A single glutamate sits among the otherwise largely uncharged strand residues at this site on the tail terminator protein, with loops flanking the strands on either side. The binder is a 63-residue miniprotein of three helices.

Target sequence: MTPLDVSDGIAAYLMDELRKLNETSDVATSPIRVWSGFLPRVDKNEDKRKLCPAVVVHPYSVSDADSSTVGITVLVTTYDEALTKGHVGLYHLLEVVRERLLSDNPVALKYEIKENTVNTTIPDDQPYPQWVGYLEFEVYIPVIRRNLNKIFTDNKVIE

Starting binder: SEAKRKVLNILELFASILFNNIDDDELDDIMSMFESMVDSYSDEDLDPELMDKLFSILVSLAR

This is the structural model for those sequences.
Amino acid sequence: MTPLDVSDGIAAYLMDELRKLNETSDVATSPIRVWSGFLPRVDKNEDKRKLCPAVVVHPYSVSDADSSTVGITVLVTTYDEALTKGHVGLYHLLEVVRERLLSDNPVALKYEIKENTVNTTIPDDQPYPQWVGYLEFEVYIPVIRRNLNKIFTDNKVIE
Amino acid sequence: SEAKRKVLNILELFASILFNNIDDDELDDIMSMFESMVDSYSDEDLDPELMDKLFSILVSLAR
Repeated sequence: MTPLDVSDGIAAYLMDELRKLNETSDVATSPIRVWSGFLPRVDKNEDKRKLCPAVVVHPYSVSDADSSTVGITVLVTTYDEALTKGHVGLYHLLEVVRERLLSDNPVALKYEIKENTVNTTIPDDQPYPQWVGYLEFEVYIPVIRRNLNKIFTDNKVIE
Repeated sequence: SEAKRKVLNILELFASILFNNIDDDELDDIMSMFESMVDSYSDEDLDPELMDKLFSILVSLAR
């Protein structure tokens, strides 16, 4: 299980969950796009704001300590020009993502989020009419151990 | 450090969303500036207040 396996799996999970929620809504909304790794690069003539609303699942580190984990950032961005309530869509989408990840851990029955590592941040200064927030957490991956059994197996004197 | 790398990764991801037509050289220049700023702090000084200031600078640069 690699860092990209983790980010791809979480992105696929979120894409399915957000699509289900959008399909059950009686209000027409823009589809929510979920990307793994980085936001896609666009031609200089394309407006990245047209990619909103978007979710990006980004692996930023691997730690091999007592356990092995992948550090994940989930960035969420929305676009809303409303002068007094333009932020509401961002808060709601972050809460949906936060709720799905915390309540359905291990995510997709495979990706276990390490408890007490989940943090959600909404910066004070927002690039109106675009809105941005993000979650951070760690996901367990298998520990790589040195192969001591190969030495003992090679020395075994039997059948 | 891991804390500083995490901060710089979040800032770079944020920049990629805010800047519609930034080329790789411009992004590299901006990230070099943030790297110099972040390197000047200890890991304990990388608190939410500093993060808000760094995001505010980035939002301003997104003009």

All structures and outcomes here come from a structural model and remain unverified predictions. The first binder helix lies across the target's strands, from Tyr60 and the glutamate, Glu136, to Leu75, while the third meets the target loop from Pro123 to Pro127. Mutations always refer to the binder, and each design is built on and compared with the baseline, the best design up to that point.

## Design 1: I17A

Binder Ile17, in the first helix, rests against target Leu39, Leu75 and Thr77. Carrying I17A, the binder is probably stronger than the starting design, and it becomes the baseline. Ala17 retains Leu75 and forms a backbone hydrogen bond to target Gln130, while binder Phe19 gains target Lys48, Arg49 and Cys52. The smaller side chain may let the helix end settle closer.

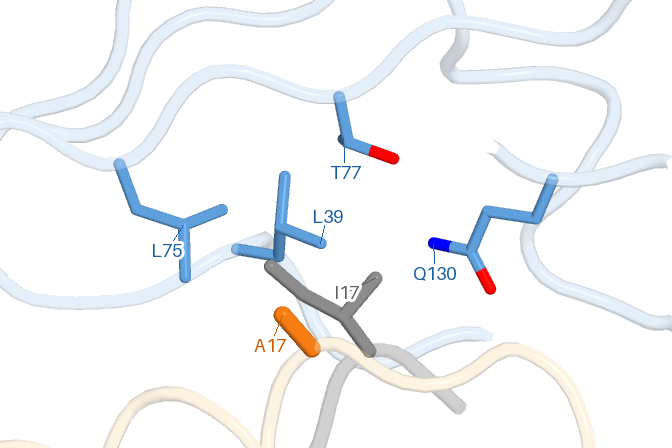
I17A with target Leu39, Leu75, Thr77 and Gln130; close-ups show old side chains gray, new ones orange and target residues blue. Dashes in these pictures mark polar contacts in a single prediction; the discussion ignores those that don't recur across predictions.

## Design 2: R5N, F14L, R63Y

Binder Arg5 grazes target Ser61, Phe14 contacts Pro123 and Val132, and Arg63 forms a salt bridge with Asp125 and a hydrogen bond to the Gln126 backbone. With these mutations, the binder is predicted to hold the target less firmly, and the baseline stands. Asn5 and Tyr63 find no lasting partner, and Leu14 shifts to target Tyr134. Lost aromatic packing or the lost salt bridge could be responsible.

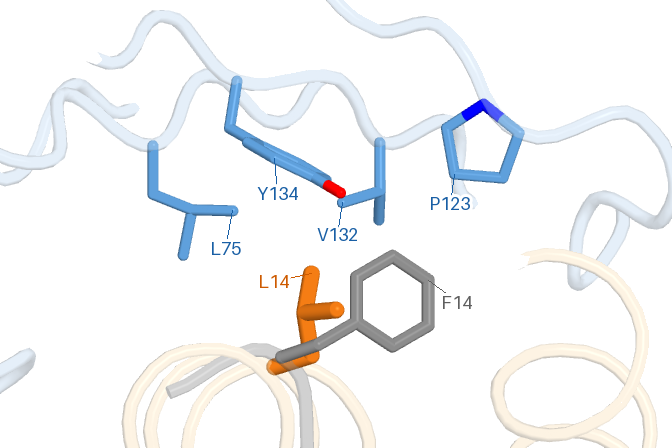
F14L with target Leu75, Pro123, Val132 and Tyr134.

## Design 3: I10Y, F19Q

Binder Ile10 touches target Tyr134, and loop residue Phe19 lies against Lys48, Arg49, Cys52, Tyr79 and Gln130. The predicted result is a large regression, and neither mutation is kept. The model cannot place this binder reliably, so crowding by Tyr10 and loss of the Phe19 ring are only possible explanations.

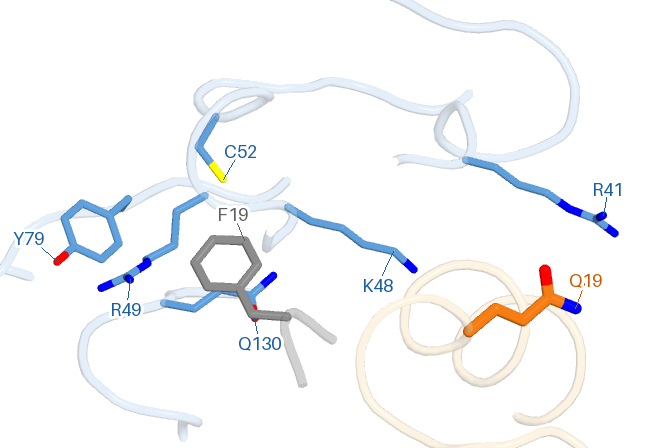
F19Q, overlaid on the earlier pose, with target Arg41, Lys48, Arg49, Cys52, Tyr79 and Gln130.

## Design 4: R5M, A17E

Binder Arg5 brushes target Ser61, while Ala17 sits against Leu75 and bonds to Gln130 through its backbone. Carrying both mutations, the binder is probably weaker than the baseline, which stays. Its pose is uncertain. A carboxylate beside target Leu75 would plausibly be costly, although R5M may also contribute.

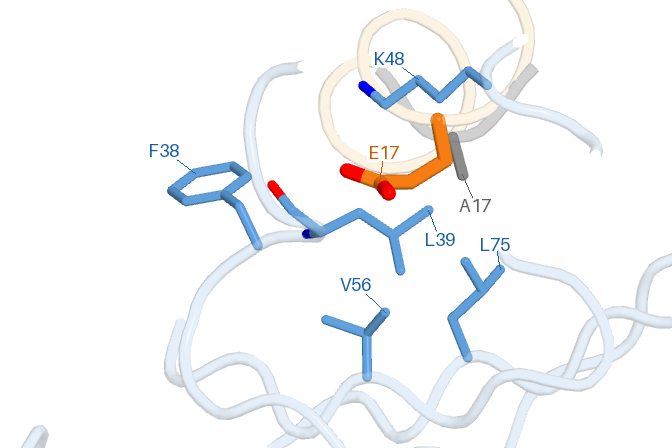
A17E with target Phe38, Leu39, Lys48, Val56 and Leu75.

## Design 5: I10K, S16N, R63Q

Binder Ile10 touches target Tyr134, the Ser16 backbone bonds to Lys48, and Arg63 engages Asp125 and Gln126. With these mutations, the binder is predicted to grip more firmly, and all three are carried forward. Lys10 takes over the salt bridge to target Glu136 from binder Lys6. Asn16 adds contact with target Phe38 and a hydrogen bond to the Leu39 backbone. These gains may outweigh the salt bridge lost with Gln63.

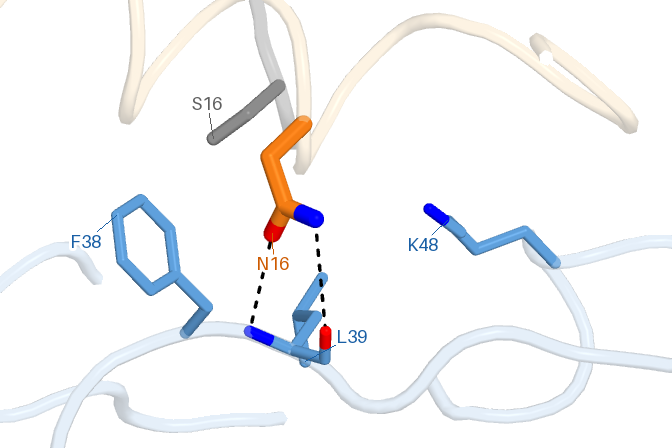
S16N with target Phe38, Leu39 and Lys48.

## Design 6: K10H, D52L, Q63V

Binder Lys10 pairs with target Glu136, Asp52 lies near the like-charged Asp124, and Gln63 skims Pro127 and Tyr128. The computed outcome is a large step back, leaving the baseline in place. No dependable pose emerges. Histidine, shorter and mostly neutral, would be a poor salt-bridge partner, but its effect is not isolated.

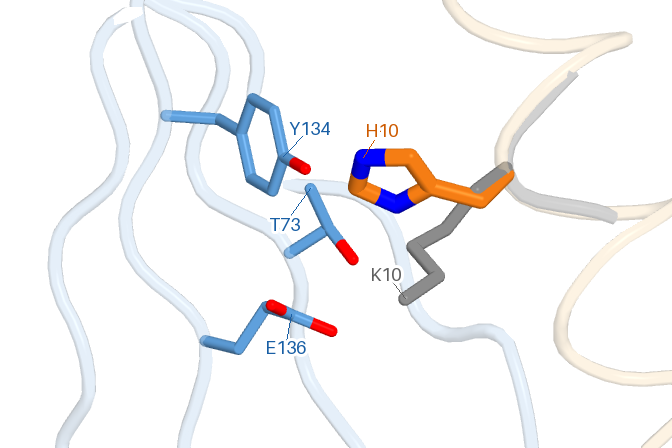
K10H, overlaid on the earlier pose, with target Thr73, Tyr134 and Glu136.

## Design 7: N21Y, A62S

Binder loop residue Asn21 touches target Lys44 and bonds to its backbone; Ala62 has no consistent contact. Carrying both mutations, the binder is probably stronger, and it becomes the baseline. Tyr21 trades the hydrogen bond for packing against target Asp43 and Lys44, and Ser62 stays free. Binder Asn16 and Val59 also gain contacts, so the benefit may be spread across the interface.

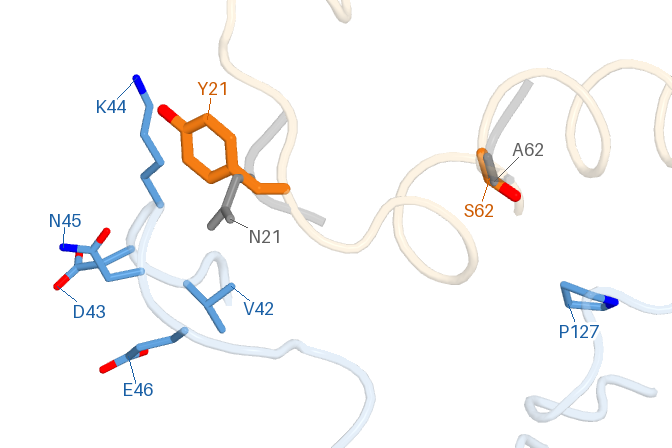
N21Y and A62S with target Val42, Asp43, Lys44, Asn45, Glu46 and Pro127.

## Design 8: E2Q, K10R, F55H

Binder Glu2 grazes target Val62, Lys10 touches Tyr60 and pairs with Glu136, and Phe55, in the third helix, rests on Pro123 and Val132. With these mutations, the modelled hold is far weaker, and none is retained. Gln2 and His55 bond to the backbones of target Val62 and Asp125, respectively, and Arg10 keeps the salt bridge. His55 loses Val132, however, suggesting that a polar ring suits this hydrophobic patch poorly.

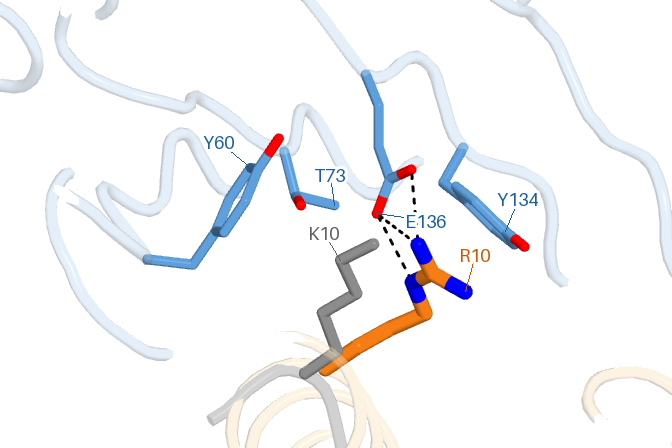
K10R with target Tyr60, Thr73, Tyr134 and Glu136.

## Design 9: L18I

Binder Leu18, at the end of the first helix, contacts target Pro127. The prediction is essentially no change, and the baseline keeps leucine. Ile18 touches the same proline, as is reasonable for a side chain of equal size and similar hydrophobicity.

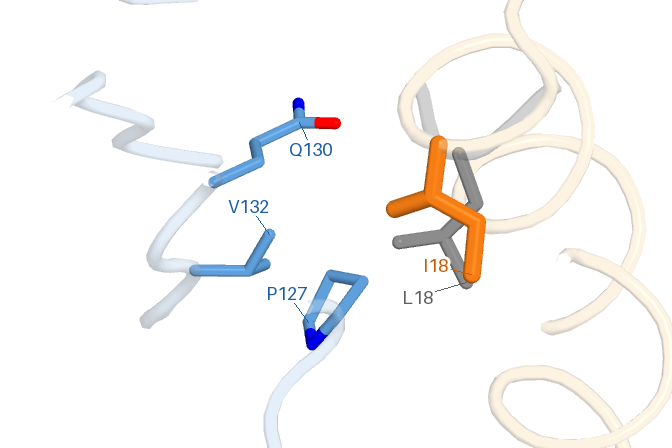
L18I with target Pro127, Gln130 and Val132.

## Design 10: L13H, N16Q, F55Y

Binder Leu13 lies on target His58, Thr73 and Leu75; Asn16 engages Phe38, Leu39 and Lys48; and Phe55 covers Pro123 and Val132. Carrying these mutations, the binder is probably much weaker, so the baseline stands. His13 reaches target Phe38 and Val56 but leaves Leu75, Gln16 loses Leu39 and its hydrogen bond there, and Tyr55 loses Val132. Any of these losses could matter.

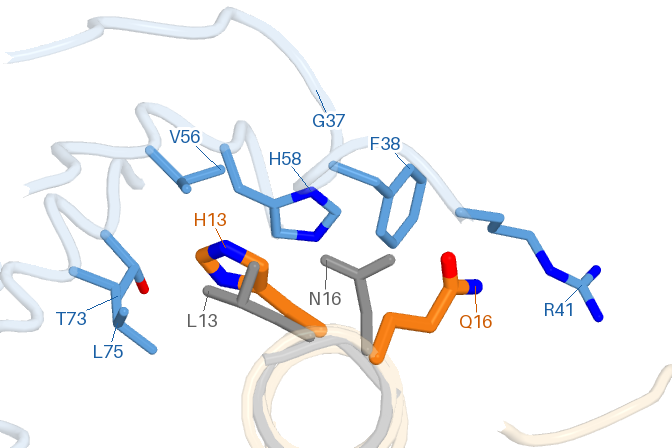
L13H and N16Q with target Gly37, Phe38, Arg41, Val56, His58, Thr73 and Leu75.

## Design 11: K6E, N20P, L27M

Binder Lys6 contacts target Tyr60 and Ser61, Asn20 touches Asp47 and bonds to the Lys48 backbone, and Leu27 has no regular partner. With these mutations, the binder is expected to hold more firmly, and this is the new baseline. Glu6 keeps the same neighbors and Met27 remains free. Pro20 makes a backbone-to-backbone hydrogen bond with target Lys48 and touches Arg49, while binder Tyr21 gains Val42. Proline may stiffen the loop in a useful shape.

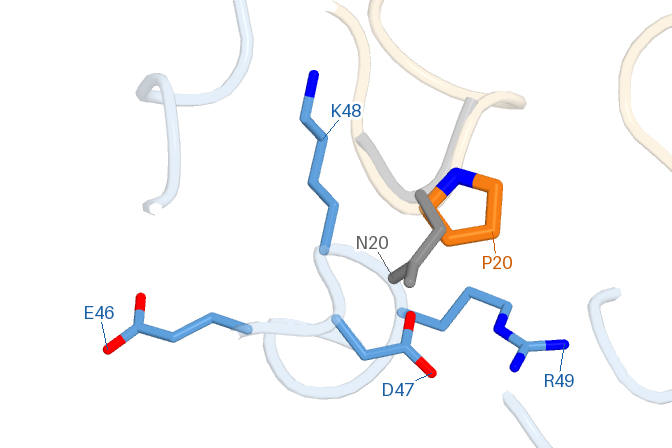
N20P with target Glu46, Asp47, Lys48 and Arg49.

## Design 12: Y21F, D24E, S56I

Binder Tyr21 lies along target Val42, Asp43 and Lys44, Asp24 forms a salt bridge with Arg41, and Ser56 hydrogen-bonds to Asp125. The prediction is a large regression, and all three are discarded. Phe21 touches more of the target loop, but Glu24 and Ile56 only graze their former partners. Losing two polar links is a plausible cause.

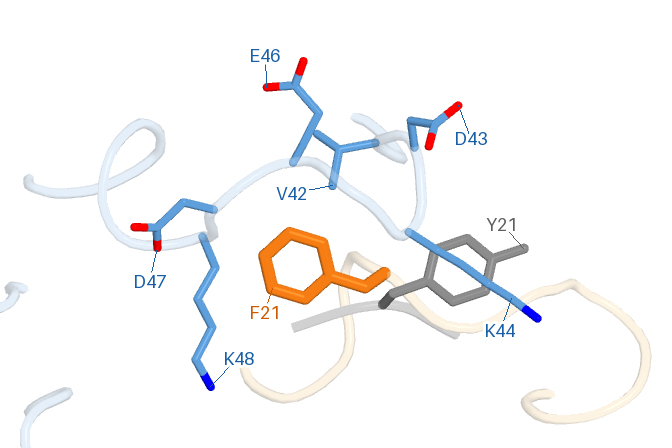
Y21F with target Val42, Asp43, Lys44, Glu46, Asp47 and Lys48.

## Design 13: N9S

Binder Asn9 touches target Tyr60 and bonds to its backbone. Carrying N9S, the binder is probably about as strong as the baseline, which is retained. Ser9 still touches Tyr60 and bonds to target His58 instead, apparently an even exchange.

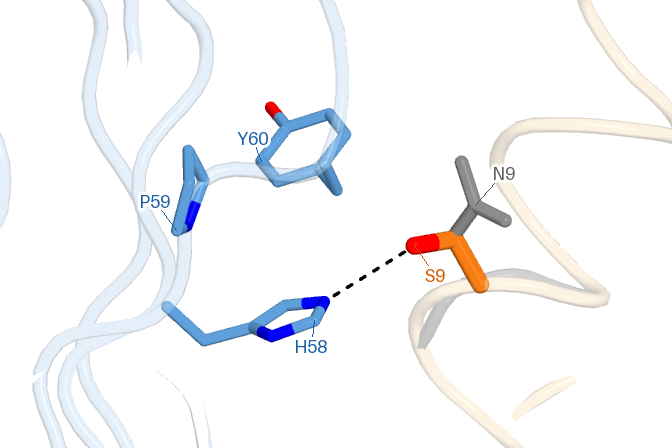
N9S with target His58, Pro59 and Tyr60.

## Design 14: F55Y

Binder Phe55 sits on target Pro123 and Val132. With F55Y alone, the binder is predicted to hold far less firmly, and phenylalanine stays. Tyr55 keeps Pro123 but loses Val132, as in designs 8 and 10. The patch seems intolerant of a polar group on the ring, and this mutation could account for much of the decline in design 10.

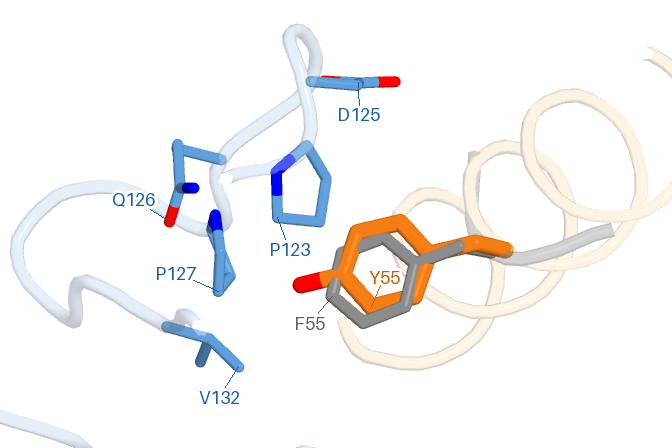
F55Y with target Pro123, Asp125, Gln126, Pro127 and Val132.

## Design 15: V7M, D52E

Binder Val7 makes no lasting target contact, and Asp52 lies near target Asp124. The computed outcome is an improvement, and both mutations enter the baseline. Met7 remains free, while Glu52 bonds to the Asp124 backbone despite the nearby like charge. Its longer reach may help, though an indirect effect of Met7 is possible.

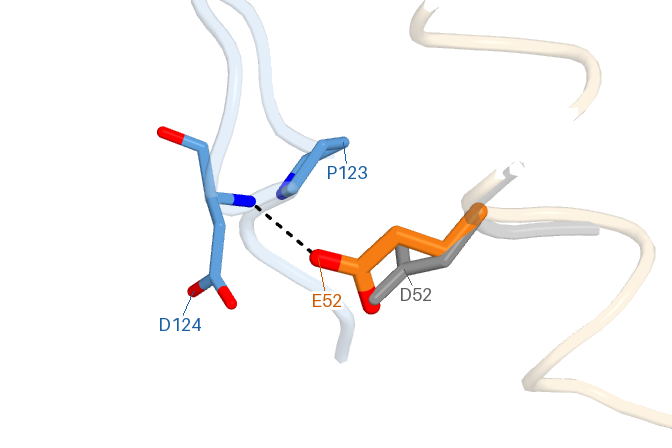
D52E with target Pro123 and Asp124.

## Design 16: L18I, D45I

Binder Leu18 now contacts target Val132, and loop residue Asp45 has no steady partner. Carrying both mutations, the binder is probably weaker, and the baseline stands. Ile18 moves to target Pro127, and binder Asn9 loses its packing on Tyr60. Since L18I was neutral earlier, suspicion falls on Ile45, although it forms no target contact that explains the decline.

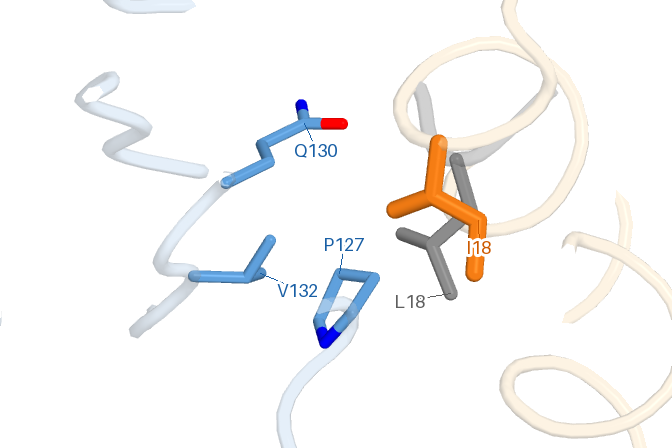
L18I with target Pro127, Gln130 and Val132.

## Design 17: Y21G, I57V

Binder Tyr21 covers target Val42, Asp43 and Lys44, whereas Ile57 has no consistent contact. With these mutations, the modelled hold is about as firm, and the baseline is unchanged. Val57 stays free and Gly21 merely brushes those residues, but the binder loop forms alternative backbone hydrogen bonds to target Val42 and Lys48. This rearrangement may offset the missing ring.

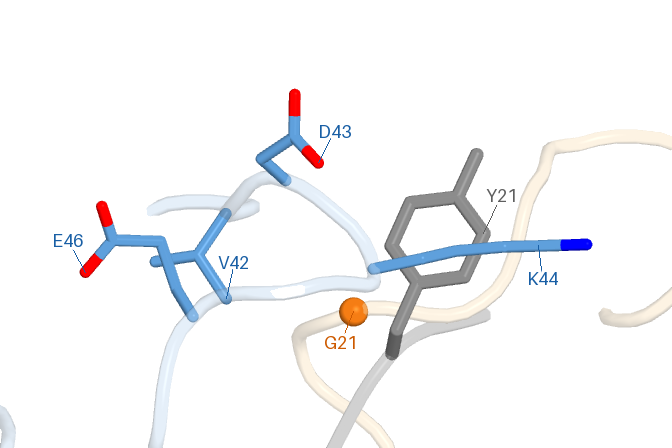
Y21G with target Val42, Asp43, Lys44 and Glu46.

## Design 18: N9S, L18I, S36K

Binder Asn9 bonds to the target's Tyr60 backbone, Leu18 touches Val132, and Ser36 has no regular partner. The prediction shows no real change, so none is adopted. Ser9 again bonds to target His58, Ile18 touches Pro127, and Lys36 stays free, consistent with the earlier tolerance at positions 9 and 18.

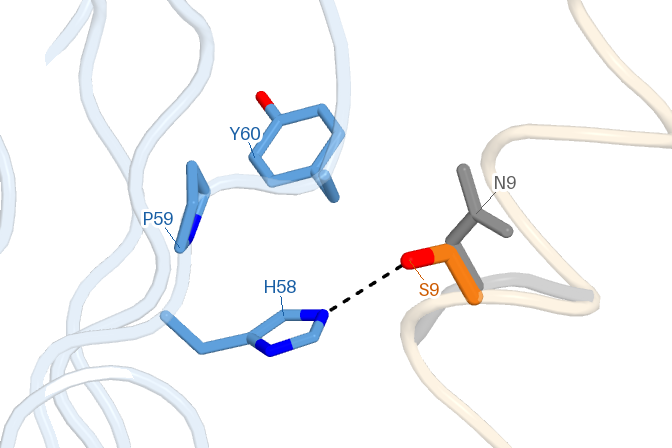
N9S with target His58, Pro59 and Tyr60.

## What the predictions favor

Design 15 is the best overall, with a confidently modelled interface and far stronger predicted binding than the start. It carries K6E, V7M, I10K, S16N, I17A, N20P, N21Y, L27M, D52E, A62S and R63Q.

Final binder: SEAKREMLNKLELFANALFPYIDDDEMDDIMSMFESMVDSYSDEDLDPELMEKLFSILVSLSQ

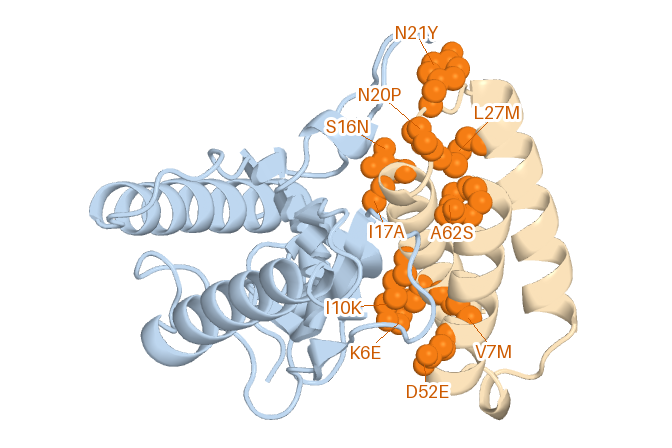
The final complex, with the target pale blue, the binder pale orange and side chains that differ from the start as orange spheres.

The clearest predicted preferences come from single mutations: alanine at binder position 17, against target Leu75, and phenylalanine at 55, on Pro123 and Val132. Binder Leu13 and Phe14 complete the hydrophobic face over the strands.

Around this core, combined mutations suggest binder Lys10 for target Glu136, Asn16 for the Leu39 backbone, Pro20 for the loop beside Lys48, and Glu52 for the Asp124 backbone. The predictions also favor retaining binder Asp24 opposite target Arg41 and Ser56 opposite Asp125. Position 9 accepts asparagine or serine, 18 accepts leucine or isoleucine, and 21 may not need a ring.

The predictions argue against polar rings at position 55 and, less certainly, against bulk or charge at 17, rings at 10, and polar replacements for Leu13 or Phe19. Extra contacts at the rim do not appear to compensate for lost hydrophobic packing or well-placed polar links.